Student: The target is calpastatin from Actinomycetes, possibly just one domain: MTDDSPDLERFVRAQDAGGTYASALTELRAGTKRGHWMWFVLPQVSGLGRSETARTYAVSGLREARAYLRHPILGPRLRECADALDALDTDDPVRVLGPVDATKLRSSMTLFELAARDPEDAAPFARVLDHFFEGRRDDATTGILGS

The starting minibinder is: PFFTLAEFLERLRRQPPGSEARDTLLAYSFEDVLESASDPEFDALEEVLRDPALRARFRRFYGSHIADLAELARRRGNPRRLRQYEALRRVLAR

The predicted pose of the binder on its target:
Amino acid sequence: MTDDSPDLERFVRAQDAGGTYASALTELRAGTKRGHWMWFVLPQVSGLGRSETARTYAVSGLREARAYLRHPILGPRLRECADALDALDTDDPVRVLGPVDATKLRSSMTLFELAARDPEDAAPFARVLDHFFEGRRDDATTGILGS
Amino acid sequence: PFFTLAEFLERLRRQPPGSEARDTLLAYSFEDVLESASDPEFDALEEVLRDPALRARFRRFYGSHIADLAELARRRGNPRRLRQYEALRRVLAR
């Protein structure tokens, strides 16, 4: 069984509800987020936010992030979102996502880059970090994962 | 939370233009501060946002995110928070 202990289904349910994933991908490709999907589509490591929503959709650590990447629905979707972002002409993440979600994007891409098995699997996330953040990883994320 | 609502708003007031997008504490603390806020604190927030400069900055940084929070409160069946977030959105629209 490749998908184990954490309840990854919560992400699938949130993404499938009301066509949320399809809308998110369309908005990323257009370069302007309009919908309410950041927590479920580009998740971040546990410990960054303390709200009920942040805790519900937080990825508990590298084990869950690796399972997310191996998941037959979630992994391909995350890579698809990363590729859509890297394809944009703008390098301003605030223009695409607004200031709060731009910070969350950096946190998310840092998490999944660290969770990837090898450089080839990490590349989609690394490209987003290079494209929008000058290659700067999120120290808050690496700090949580290193403890 | 890291900040009370008052401390959060003071930090937001002090930030130079553009720096808020890079302040991880402000980005992640916003949800915590609003989730922890008492009903009197929500009422006080509306009063503090009578300052047009602070209202404009708050709207610019958090306006769309408050819509996200309202939608999530609706999905979870939390009508008290939904009413508070919707009221806040109305204040910001002024």

How does it sit?

Tutor: Every structure and outcome here is predicted, and none is measured. On binder helix 2, Y28 lies against target L48, G49 and K104, while E31 hydrogen-bonds to target W39 and S51 and forms a salt bridge with K104. On helix 4, binder H65, D68, L69 and L72 gather around target W39, and binder R76 pairs with target E52.

Student: Is A21P/R60Y an upgrade?

Tutor: Yes, a predicted upgrade, so both swaps stay. The loop proline still touches target P99 but gives up a backbone hydrogen bond to T103. On helix 4, tyrosine rests against that same P99, which arginine only grazed. Covering this nonpolar ring may help, though neither swap is tested alone.

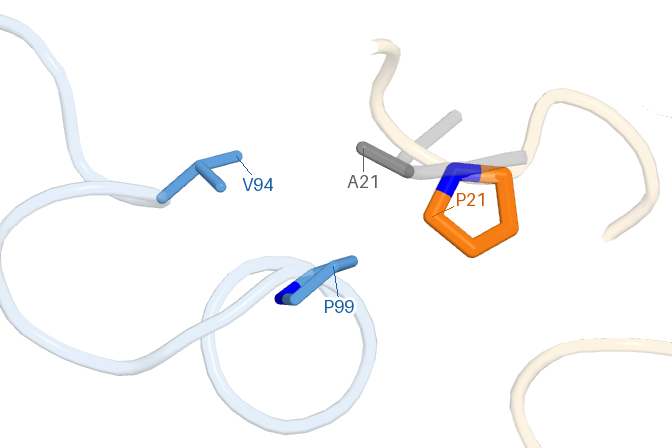
A21P near target V94 and P99, with the old side chain gray, the new one orange and target residues blue. Throughout, dashed lines are the polar contacts of just the one model drawn; the discussion ignores those that don't recur across predictions.

Student: Does A27L/D32M/F61S retain, exceed or fall short of the binding of the best design so far?

Tutor: It is predicted to fall short. On helix 2, residue 27 shifts from target T103 to P99 and V100, and methionine loses aspartate's hydrogen bonds to the target backbone at R50 and S51. On helix 4, serine hardly reaches target P99, which phenylalanine covered.

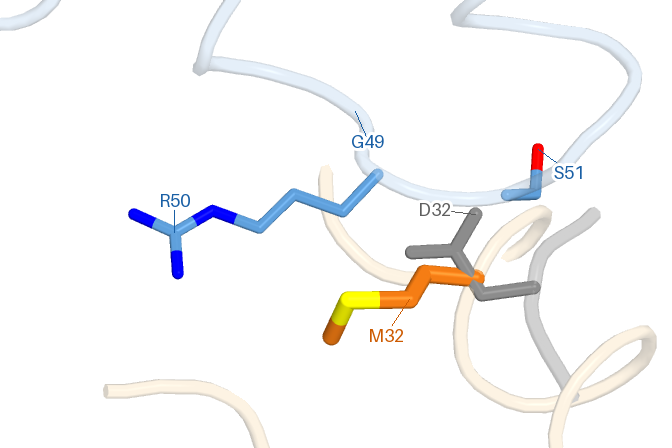
D32M beside target G49, R50 and S51.

Student: Would Y28N/R76Q bind better or worse?

Tutor: Neither; predicted binding is about the same, so it is not adopted. Asparagine loses target G49, K104 and S107 but keeps L48 and hydrogen-bonds to Q44. Glutamine drops arginine's hydrogen bonds to target T53 and T56. New contacts from binder T24 may compensate.

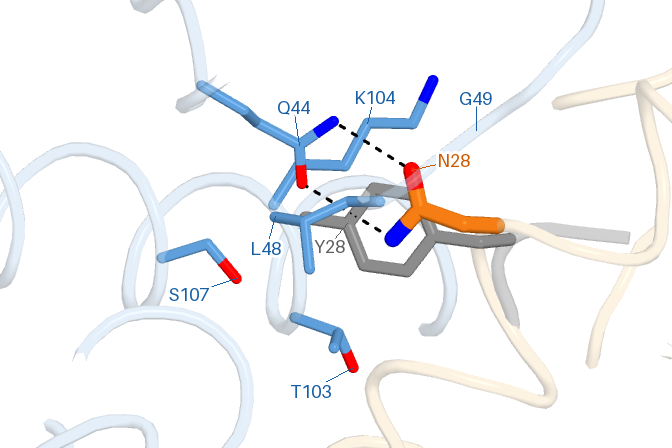
Y28N among target Q44, L48, K104 and S107.

Student: Is E20M/L72M expected to keep, gain or lose binding?

Tutor: It is expected to gain, and becomes the best design so far. Loop residue 20 leaves target V94 for A102, T103 and F133, a largely nonpolar patch that plausibly suits methionine. Binder M72 keeps target W39 and T53 but loses F40. Either swap could contribute.

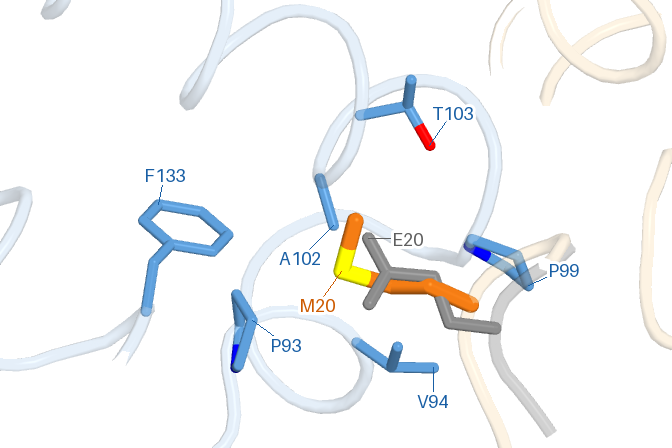
E20M with target V94, A102, T103 and F133.

Student: Does E31P/R76Q leave binding unchanged?

Tutor: No, predicted binding goes down. Proline touches target S51 but loses glutamate's hydrogen bonds and salt bridge, and may strain helix 2. Glutamine still hydrogen-bonds to target T53, but lacks the charge for a salt bridge with E52.

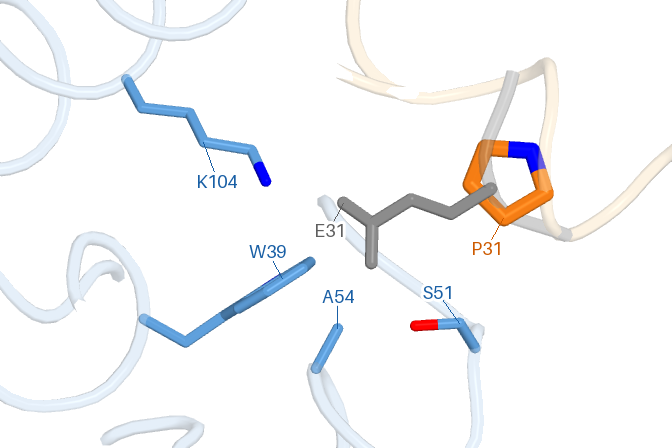
E31P near target W39, S51 and K104.

Student: Does Y28T/E31I make the binder stick better?

Tutor: No, it makes computed binding far worse. Threonine trades tyrosine's broad contact for a hydrogen bond to target L48's backbone, and isoleucine merely brushes target K104. Since an earlier mutant tolerates losing the tyrosine, I suspect the loss of binder E31's polar bonds matters more.

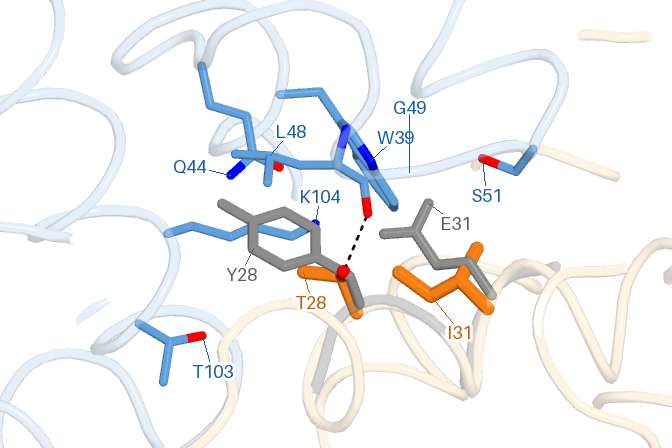
Y28T/E31I with target W39, L48, S51 and K104.

Student: Is F61M/D68L/R75T an upgrade?

Tutor: No, a predicted downgrade. Along helix 4, methionine keeps target P99, and threonine loses only glancing contacts. Leucine, however, cannot make aspartate's salt bridge to target K33 or hydrogen bond to H36, a plausible cost. Binder H65 and L69 also come off target W39.

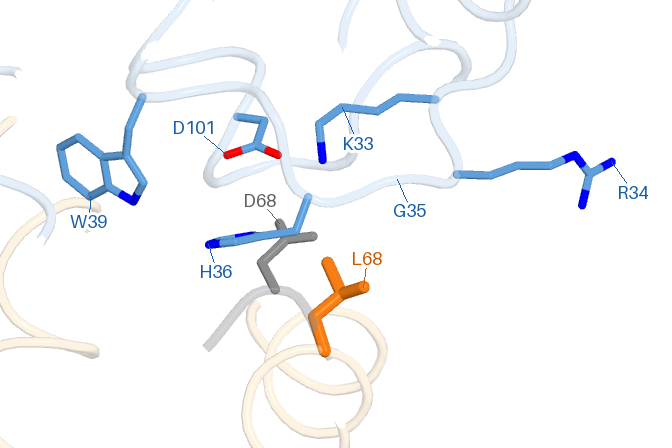
D68L beside target K33, H36 and W39.

Student: Does M20E/H65E/R75Q match, exceed or fall short of the best design so far?

Tutor: It falls far short in the predictions. Residue 20 leaves the patch around target F133 for P99. Binder E65 loses target W39 and sits near negatively charged D101; it pairs with target K104 while binder E31 loses that bridge, suggesting competition. Glutamine at 75 makes no lasting contact.

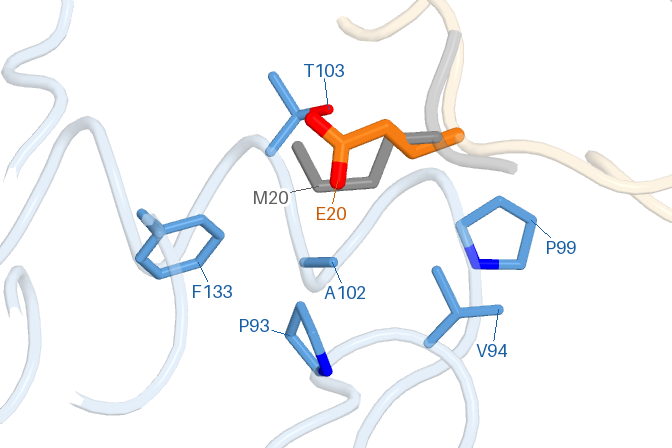
M20E with target P99, A102, T103 and F133.

Student: Would A27F/E35R/F61S bind better or worse?

Tutor: Far worse, as modelled. Beforehand, binder A27 touches target T103, binder E35 meets target S51 and E52, and binder F61 covers target P99. The mutant cannot be placed reliably, so its contacts offer no explanation.

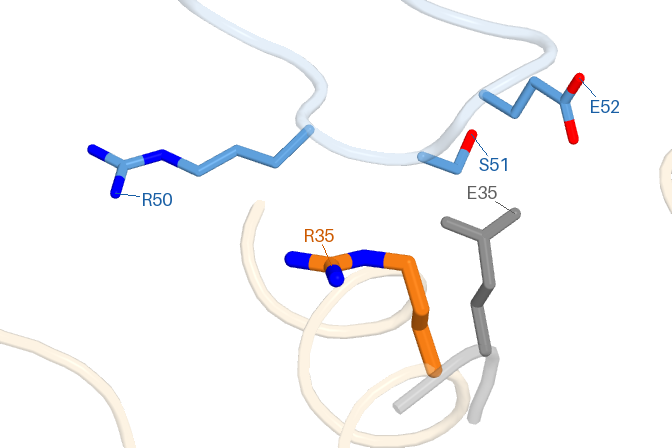
E35R with target R50, S51 and E52.

Student: Should I expect D68L/M72I to keep, gain or lose binding?

Tutor: Expect a large loss. Leucine lies against target H36 and W39 but again forfeits aspartate's polar bonds. Isoleucine loses target W39 and scarcely reaches T53, perhaps because it is shorter and less flexible than methionine. Binder E31's hydrogen bonds disappear too.

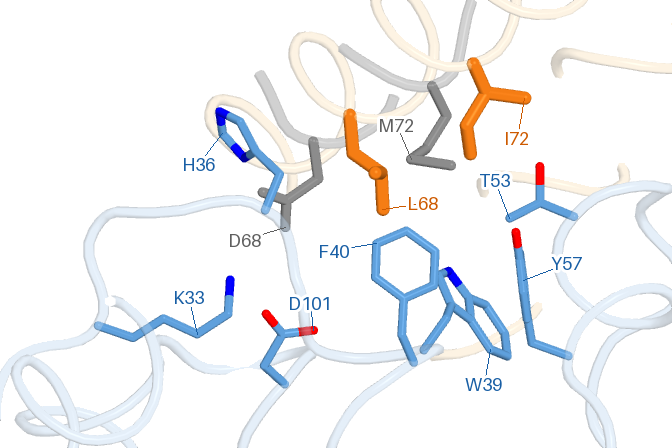
D68L/M72I near target K33, H36, W39 and T53.

Student: Does D32Y/A67H/R75L leave binding unchanged?

Tutor: No, predicted binding drops sharply. Yet residue 32 still rests on target R50, residue 67 on helix 4 still grazes target H36, and residue 75 loses only faint contacts. These changes do not explain the drop.

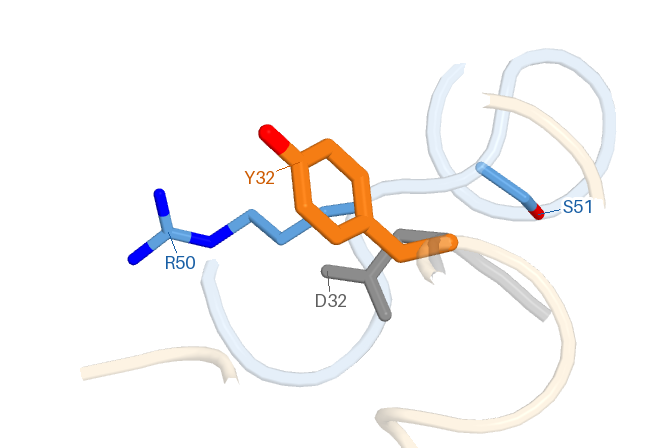
D32Y beside target R50 and S51.

Student: Does F2Y/L69F make the binder stick better?

Tutor: No, modelled binding stays roughly where it was, and neither swap is kept. The loop tyrosine retains target R50 and adds hydrogen bonds to the backbone of G47 and L48. Binder residues 69 and 65 both lose target W39, so gains and losses may cancel.

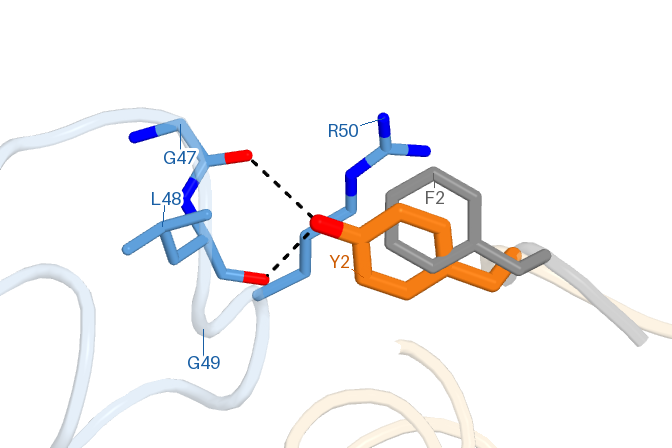
F2Y along target G47, L48, G49 and R50.

Student: Is S19G/A27V/S64Q an upgrade?

Tutor: Yes, a predicted upgrade, and all three swaps carry forward. Valine keeps target T103 and adds V100 and K104, perhaps filling space alanine left empty. On helix 4, glutamine hydrogen-bonds to target K33's backbone, whereas the shorter serine had no stable partner. Loop residue 19 still just skims target V94 and P99. No swap is isolated.

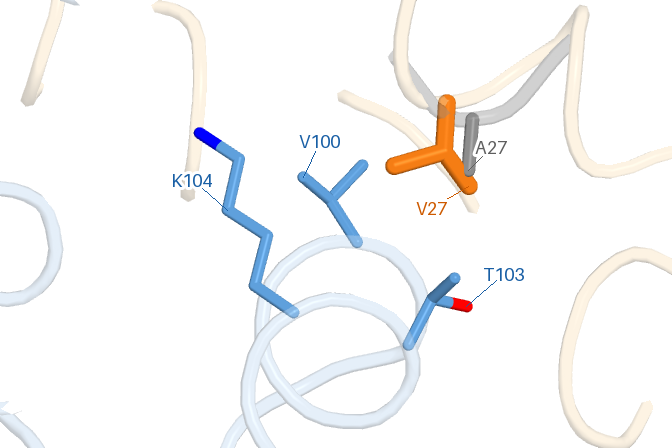
A27V against target V100, T103 and K104.

Student: Does F2R/H65R/R76N retain, exceed or fall short of that design's binding?

Tutor: It is predicted to fall far short. Binder R2 hydrogen-bonds to the backbone of target G47 and L48 but brings positive charge beside R50. Binder residues 65 and 76 disengage, and E31 loses its bonds to target S51 and K104, so both helices seem to suffer.

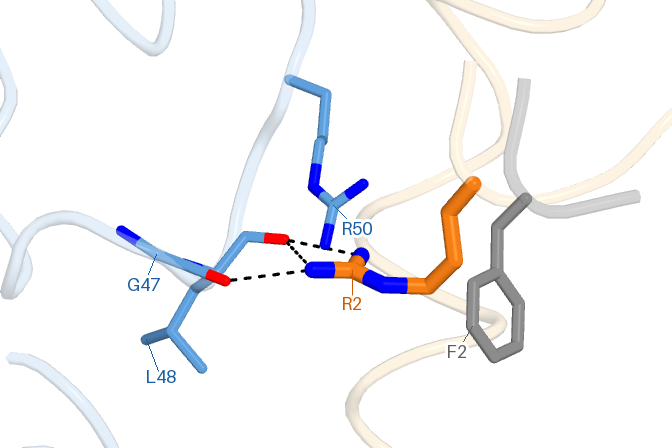
F2R near target G47, L48 and R50.

Student: Would F2L/M20D/A67E bind better or worse?

Tutor: Worse, by prediction. Leucine hardly meets target R50, and residue 67 stays marginal. Aspartate abandons target A102, T103 and F133, consistent with that patch disfavoring acidic side chains, and binder P21 slips off target P99.

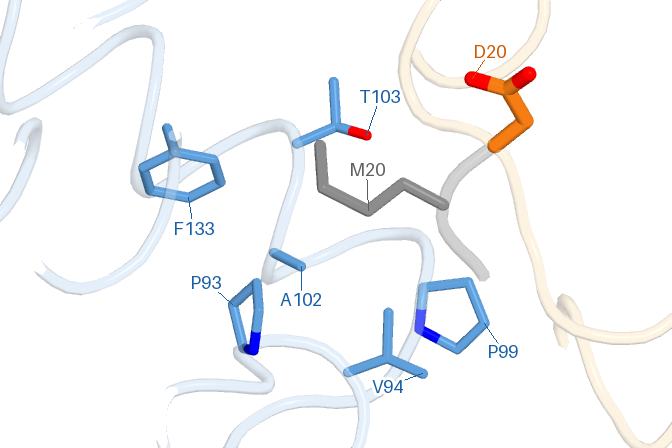
M20D with target P99, A102, T103 and F133.

Student: Is Q64R/L69K/R76N expected to keep, gain or lose binding?

Tutor: It is expected to lose heavily. Binder R64 hydrogen-bonds to target R34's backbone but sits near K33, where like charges may repel. Lysine loses leucine's contact with target W39, and asparagine loses target E52 and T53. Binder E31's salt bridge also breaks.

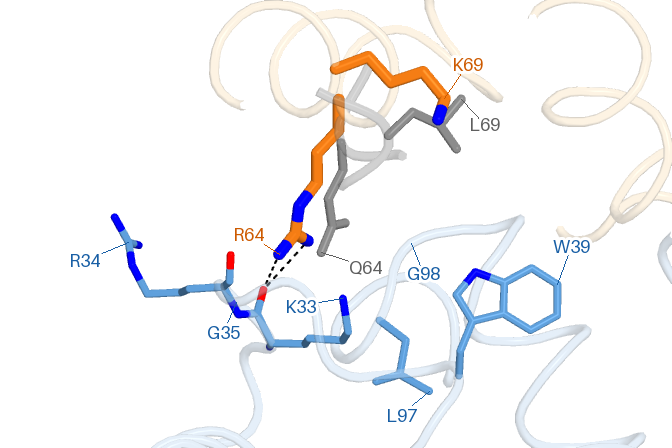
Q64R/L69K near target K33, R34 and W39.

Student: Which design is best overall?

Tutor: The one carrying S19G/E20M/A21P/A27V/R60Y/S64Q/L72M. It is predicted to bind far better than the start, with a confidently modelled interface: PFFTLAEFLERLRRQPPGGMPRDTLLVYSFEDVLESASDPEFDALEEVLRDPALRARFRYFYGQHIADLAEMARRRGNPRRLRQYEALRRVLAR

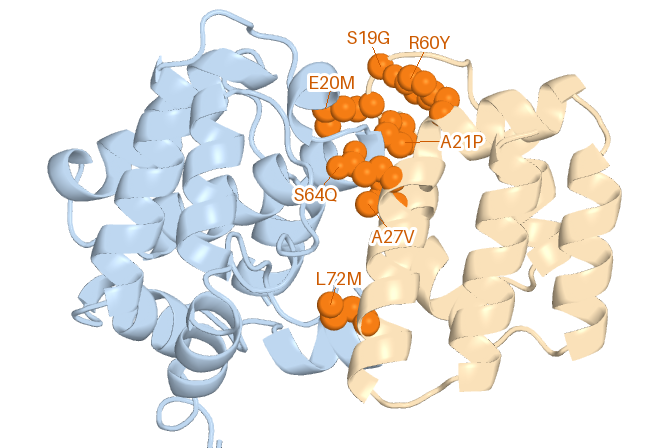
The final complex, with the target pale blue, the binder pale orange and side chains that differ from the start as orange spheres.

Student: What does this target want from a binder?

Tutor: The swaps come in groups, so individual preferences are inferences. The predictions favor nonpolar cover around target P99, V100, T103 and F133: methionine at binder position 20, proline at 21, valine at 27 and aromatic rings at 60 and 61. Around target W39, they favor binder H65, L69 and M72.

They also favor well-placed polar partners: glutamate at 31 for target W39, S51 and K104, aspartate at 68 for target K33 and H36, and glutamine at 64 for target K33's backbone. Binder Y28 and R76 remain in the interface, though one mutant replaces both at little predicted cost.

The predictions argue against acidic residues at binder position 20, nonpolar ones at 31 or 68, serine at 61, and glutamate or arginine at 65. Be wary, too, of adding positive charge beside target K33 or R50, or of pulling helix 4 away from target W39.